The starting design is a nanobody modelled against a largely helical patch of a bacterial DUF739 domain-containing protein. All structures and outcomes here are computed predictions, and none comes from an assay.

Target: MIDVAKLKGKIAEKGTSQVKLAKILNITPKTFYDKMKKGVFTNIEIEMLVKELDIKNPMEIFFAD

Starting nanobody: EVQLVESGGGVVQPGGSLRLSCAASGFTLSNYAMYWYRQAAGIERELIAAIMVLGLTVYVDSVKGRFTISRDNSENTMYLQMNSLRAEDTGLYYCARQRKKDVGITLDESRLSWGQGTLVTVSS

A model of the two together, with the target as the first chain:
Amino acid sequence: MIDVAKLKGKIAEKGTSQVKLAKILNITPKTFYDKMKKGVFTNIEIEMLVKELDIKNPMEIFFAD
Amino acid sequence: EVQLVESGGGVVQPGGSLRLSCAASGFTLSNYAMYWYRQAAGIERELIAAIMVLGLTVYVDSVKGRFTISRDNSENTMYLQMNSLRAEDTGLYYCARQRKKDVGITLDESRLSWGQGTLVTVSS
């Protein structure tokens, strides 16, 4: 399960936004927001988020219970 | 037919090393997120490591720094190098693949394709 609260924390920590991340993932901001609400991203999207947000422990966020 | 066949398990002393293999057939391994799970007696099967489509590797804290997941695309095989083994690493080790290419990460075991498992015993 994805820990959306921790992911939001990383977004704020890096000083970026869901709109900017949506552009990086090549999706609309609405689609990104919907994925955040559902807690569901593709494997490739997760890899891109880990890289962009410099996430040190991806397991804590993307493989949470 | 999708098949995953684990090998490399055995009996090893604490501090020892083992390398597990997961030979895949019926699909191209590098197109899927691939996982290693383990199951100790009386405990639910737990994810321990993953290698993602673009090569990102992730580990649970209990194995980080000791285990290394990797793959060899030319042999369509995934590996788990296990170093500094401890008694608590004893268990049945499974490789797993997500059932749908490019669908998000899931820990829902019903959505995974499983190998048969290979037994690792760490004892003096």

Numbering runs sequentially along each chain, not by an antibody scheme. The binder's CDR2 backbone, from Val53 to Leu56, hydrogen-bonds to target Glu47, while that loop's side chains cover target Asn43, Ile44 and Val50. Binder Val58 and framework Leu47 lie against target Met59. From CDR3, Gln98 and the Val103 backbone hydrogen-bond to target Asn43. This design is the first baseline.

## Candidate 1: Leu56Ser and Asp102Trp

In CDR2, Leu56 rests against target Glu47 and Val50, while Asp102 in CDR3 grazes target Thr42 and Asn43. The candidate ranks lower, with no reliable binding pose. Lost hydrophobic cover or the bulk of tryptophan could be responsible.

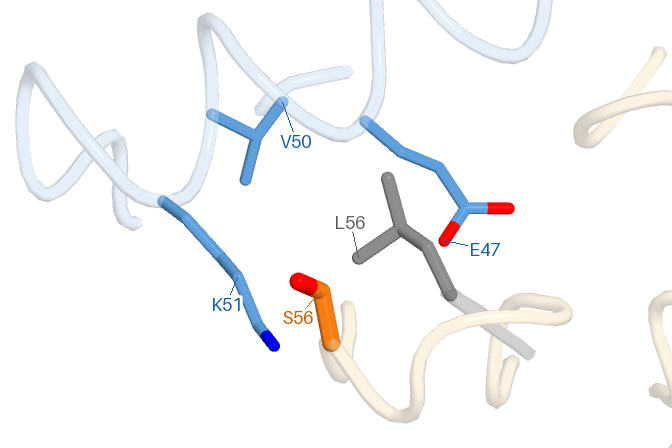
Leu56Ser beside target Glu47, Val50 and Lys51, with the old side chain gray, the new one orange and target residues blue. Here and below, any dashes link polar atoms that lie close in one sampled model; the text follows the consensus of the predictions, so the two can differ.

## Candidate 2: Leu54Tyr and Ile105Leu

Leu54 in CDR2 covers target Ile44 and Glu47, and Ile105 in CDR3 brushes target Asn43, Ile46, Phe62 and Phe63. This pair is expected to give a weaker binder. The nanobody cannot be placed confidently, and neither change can be blamed alone.

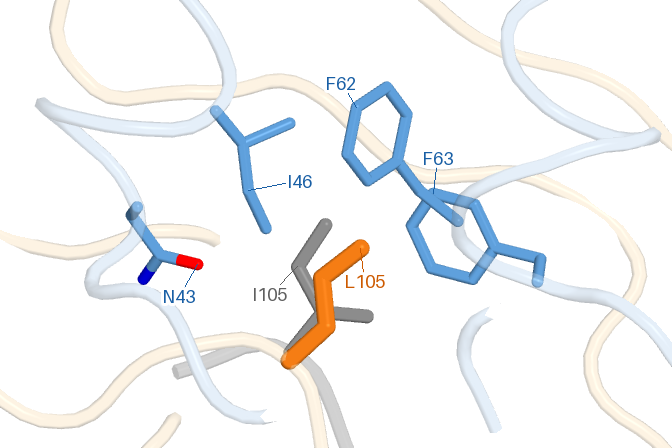
Ile105Leu with target Asn43, Ile46, Phe62 and Phe63.

## Candidate 3: Asp102Asn

Asp102, in light contact with target Thr42 and Asn43, becomes a neutral amide. The ranking is essentially unchanged, so the baseline stays. Asn102 only skims target Thr42 and Ile44, perhaps too loosely for its chemistry to matter.

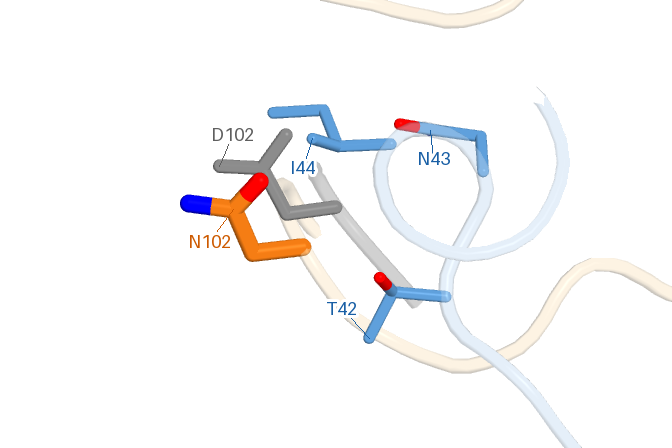
Asp102Asn near target Thr42, Asn43 and Ile44.

## Candidate 4: Ala33Leu and Val53Ile

Ala33 in CDR1 hardly reaches target Asn43, and Val53 in CDR2 sits on target Ile44. With both enlarged, the candidate ranks higher and becomes the baseline.

Leu33 now lies against target Asn43, while Ile53 keeps valine's contacts. Binder Asp102 also settles against target Ile44 and hydrogen-bonds to the target backbone at Asn43 and Ile44. The added bulk may seat the loops better, though the credit belongs to the pair.

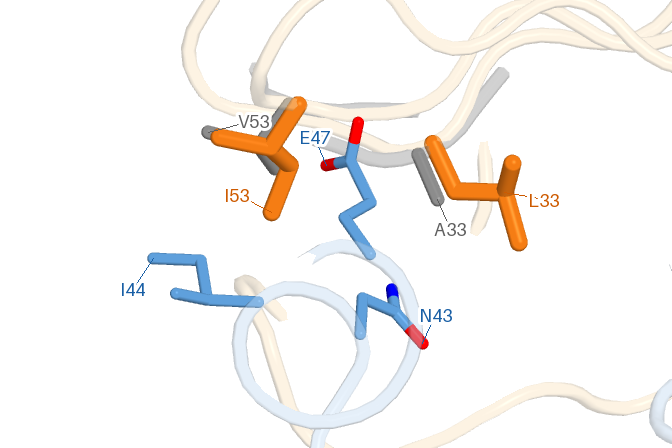
Val53Ile and Ala33Leu with target Asn43, Ile44 and Glu47.

## Candidate 5: Ile105Leu

In the new baseline, Ile105 nestles among target Ile46, Phe62 and Phe63, its backbone bonded to target Asn43. Leucine here ranks lower.

It retains Ile46 and Phe62 but loses Phe63 and the hydrogen bond, and binder Ala50 also leaves target Phe63. Since the volume is the same, this hydrophobic patch probably prefers isoleucine's branching.

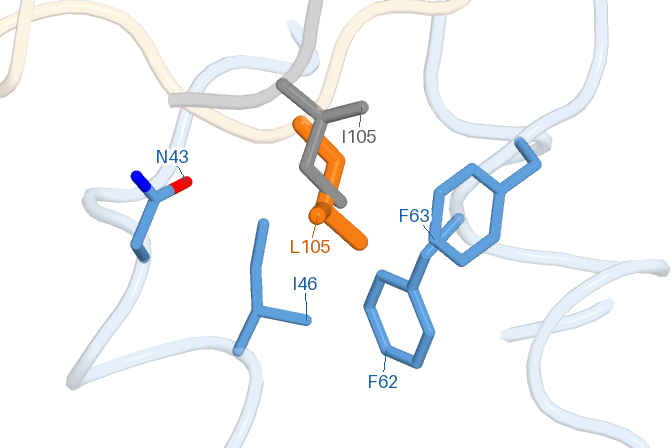
Ile105Leu among target Asn43, Ile46, Phe62 and Phe63.

## Candidate 6: Asp102Ile

Isoleucine replaces the aspartate that bonds to the target backbone at Asn43 and Ile44. A weaker binder is expected. Ile102 makes no lasting contact, although binder Gly104 gains a backbone bond to target Phe41. The likely cost is that a hydrocarbon side chain cannot accept hydrogen bonds.

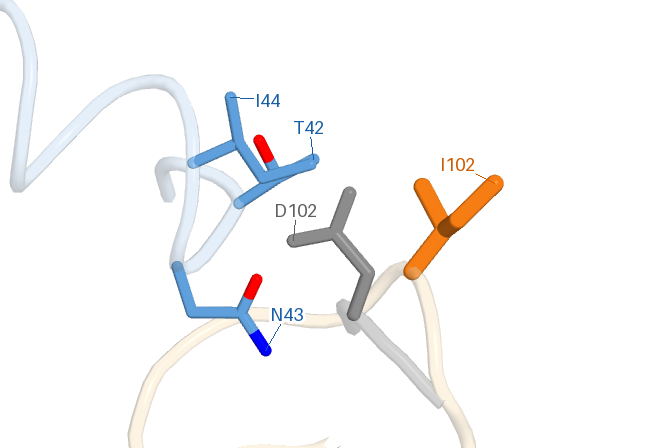
Asp102Ile beside target Thr42, Asn43 and Ile44.

## Candidate 7: Ile53Val and Arg111Leu

Ile53 lies on target Ile44, whereas Arg111 in CDR3 has no stable target contact. The candidate ranks lower.

Val53 keeps the same partners, but binder Asp102 loses its bonds to the target backbone and binder Leu47 leaves target Phe63. This would fit a role for Ile53 in seating the interface, but the change at 111 could also be responsible.

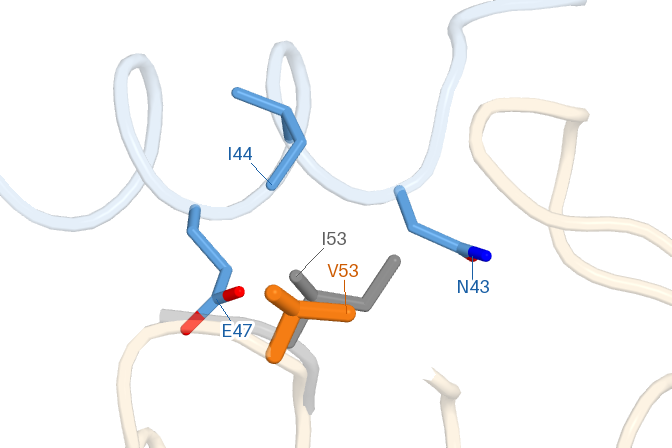
Ile53Val with target Asn43, Ile44 and Glu47.

## Candidate 8: Tyr59Leu and Gly104Ala

Tyr59 in CDR2 grazes target Met59, and the Gly104 backbone in CDR3 bonds to target Asn43. Together these changes rank lower.

Leu59 remains peripheral. Ala104 loses the bond and only brushes target Val40, Phe41 and Thr42, while binder Ile105 leaves target Phe62. The loop may need glycine's flexibility, though that change is not isolated.

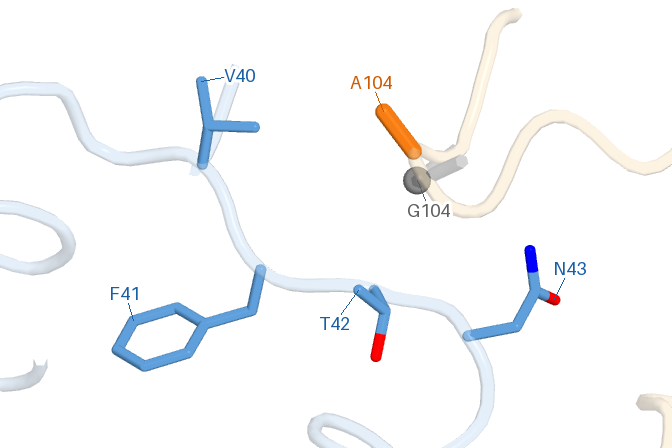
Gly104Ala near target Val40, Phe41, Thr42 and Asn43.

## Candidate 9: Gln98Asn

Gln98 in CDR3, by now only just reaching target Asn43, is shortened by one carbon. The result is expected to be a weaker binder. Asn98 keeps that faint contact, but binder Met52 leaves target Asn43 and binder Asp102 loses its bonds to the target backbone. Glutamine may support these neighbours indirectly.

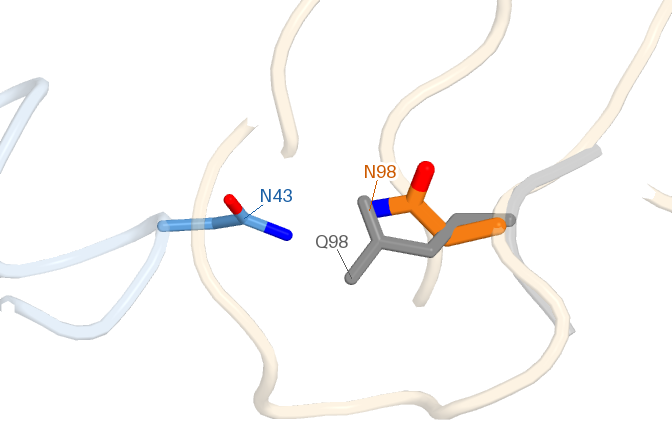
Gln98Asn beside target Asn43.

## Candidate 10: Asp102Asn

Asparagine again replaces Asp102, which in this baseline touches target Ile44 and bonds to the target backbone. The candidate ranks higher and is carried forward.

Asn102 preserves those interactions and adds packing and a hydrogen bond with target Thr42, plausibly because an amide can donate as well as accept. The same change was neutral in candidate 3, which suggests that it pays only once the changes at 33 and 53 have brought this residue into place.

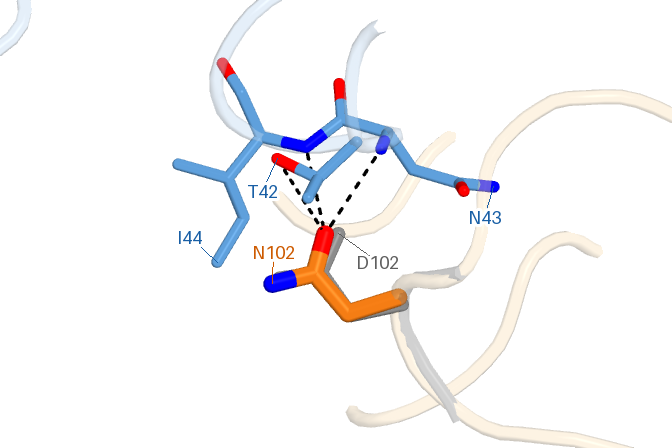
Asp102Asn with target Thr42, Asn43 and Ile44.

## Candidate 11: Leu56Lys

Leu56, lying against target Glu47 and Val50, gives way to a positively charged side chain. This candidate ranks far lower.

Lys56 keeps the local contacts but shows no salt bridge to Glu47. Binder Met52 and Gly104 lose their hold on target Asn43, and binder Leu54 leaves target Ile44. Leucine's compact nonpolar shape may steady CDR2, which would also fit the result with serine in candidate 1.

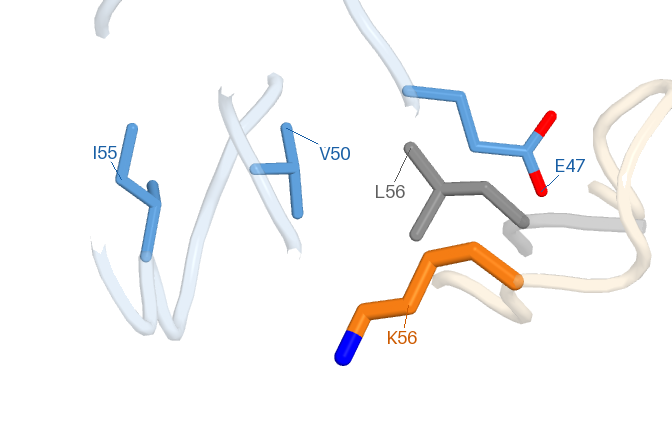
Leu56Lys near target Glu47, Val50 and Ile55.

## Candidate 12: Arg99Asn

Arg99 in CDR3 makes no persistent contact with the target. With asparagine there, the design is expected to be a stronger binder and becomes the baseline.

Asn99 also stays off the target, but the backbone of binder Asn102 gains a bond to target Asn43. An effect on loop shape is possible, since no contact at 99 explains the gain.

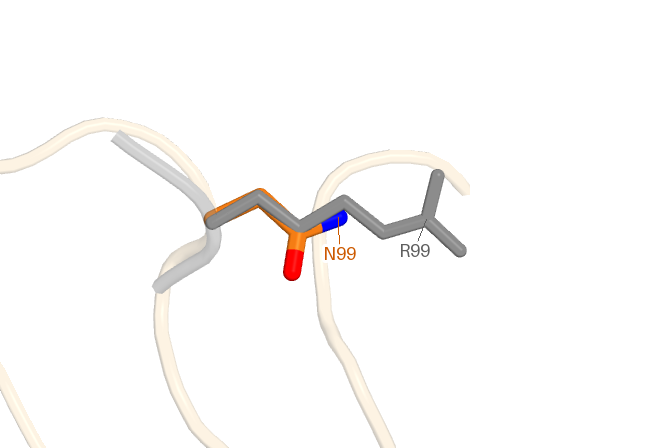
Arg99Asn, with no target residue close enough to draw.

## Candidate 13: Leu33His

Leu33 in CDR1 now leans on target Phe63. Histidine in its place ranks far lower and yields no dependable pose. A polar ring probably suits this hydrophobic contact poorly.

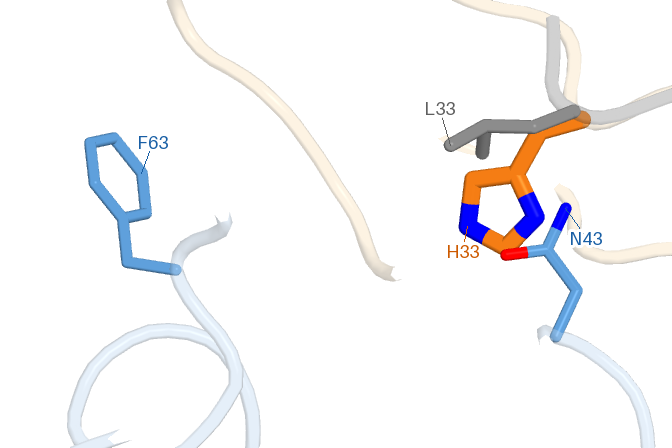
Leu33His with target Asn43 and Phe63.

## Candidate 14: Ile53Pro

Ile53 contacts target Asn43 and Ile44, and its backbone bonds to target Glu47. Proline is expected to give a much weaker binder.

Pro53 keeps the packing but, having no backbone NH, loses the Glu47 bond. Binder Asn102 also loses its bonds to target Asn43 and Ile44. New contacts with target Asn43 from binder Leu33, Val103 and Ile105 apparently cannot compensate.

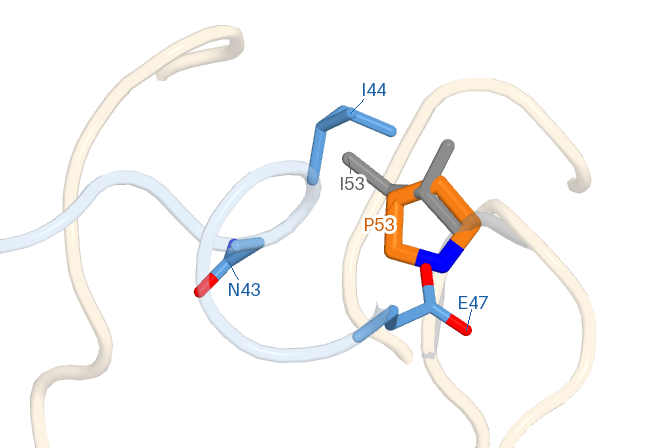
Ile53Pro beside target Asn43, Ile44 and Glu47.

## Candidate 15: Met52Arg

Met52 in CDR2 sits among target Asn43, Ile46, Glu47 and Phe63. Arginine ranks far lower, and no trustworthy pose emerges. Despite the nearby glutamate, a bulky charged group probably fits badly against Ile46 and Phe63.

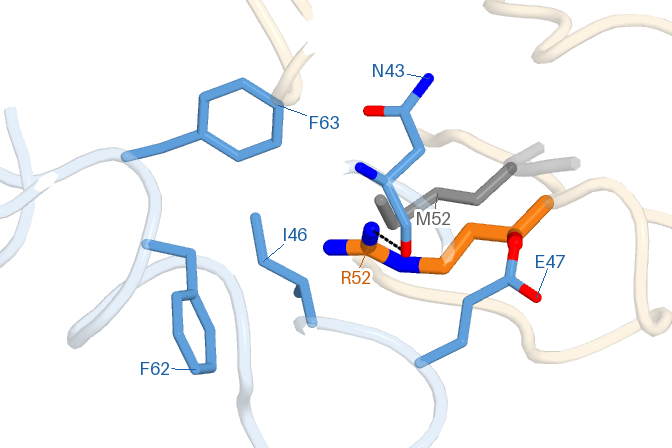
Met52Arg among target Asn43, Ile46, Glu47, Phe62 and Phe63.

## Candidate 16: Met52Ser

Small, polar serine replaces the same methionine, which spans target Asn43, Ile46, Glu47 and Phe63. A much weaker binder is expected, and its placement is uncertain. Serine probably leaves a gap, and together with arginine it suggests that the site needs both length and nonpolar character.

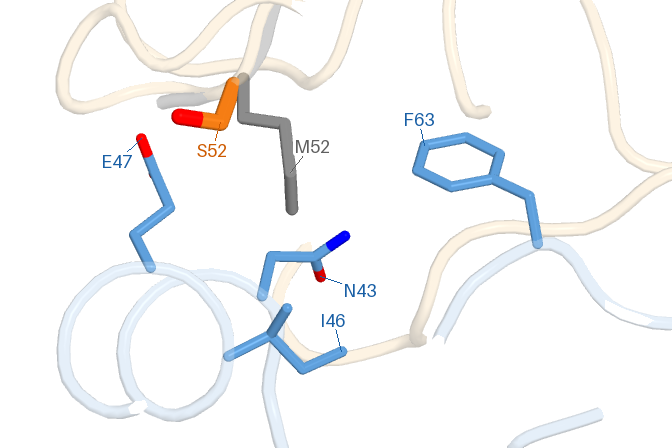
Met52Ser laid onto the earlier design's pose, with target Asn43, Ile46, Glu47 and Phe63.

## The resulting design and what the target favors

The best design is candidate 12, which carries Ala33Leu, Val53Ile, Arg99Asn and Asp102Asn. It ranks far higher than the start, and its interface is predicted with confidence.

Final nanobody: EVQLVESGGGVVQPGGSLRLSCAASGFTLSNYLMYWYRQAAGIERELIAAIMILGLTVYVDSVKGRFTISRDNSENTMYLQMNSLRAEDTGLYYCARQNKKNVGITLDESRLSWGQGTLVTVSS

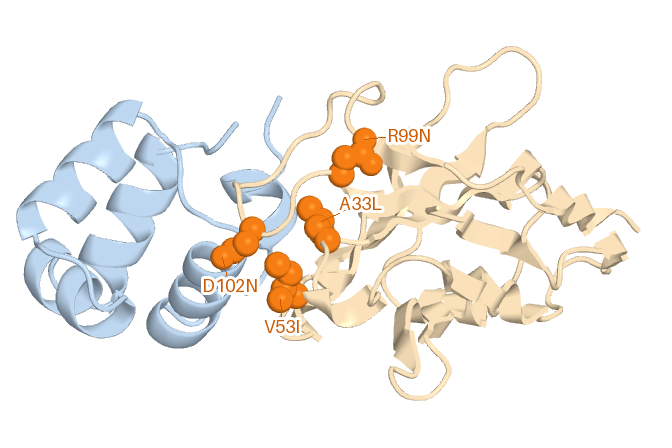
The whole final complex, with the target pale blue, the binder pale orange and side chains that differ from the start as orange spheres.

The predictions favor a binder that combines backbone hydrogen bonds with close hydrophobic cover. Target Glu47 is held by the binder backbone from 53 to 56, with nonpolar Ile53, Leu54 and Leu56 covering target Ile44 and Val50. Target Asn43 is held by the binder backbone from 102 to 104. Position 102 does best with a small polar side chain that bonds to the target backbone, preferably asparagine once the loop is seated.

Target Phe63 is the hydrophobic centre, surrounded by binder Leu33, Leu47, Ala50, Met52, Val58, Ile105 and Leu107. Methionine at 52, leucine at 33 and isoleucine at 105 each outrank the single replacements tried, while Gln98 and Asn99 seem to help indirectly. The predictions argue against polar or charged side chains at 33, 52 and 56, proline at 53, a hydrophobic residue at 102 and, less certainly, replacing glycine at 104.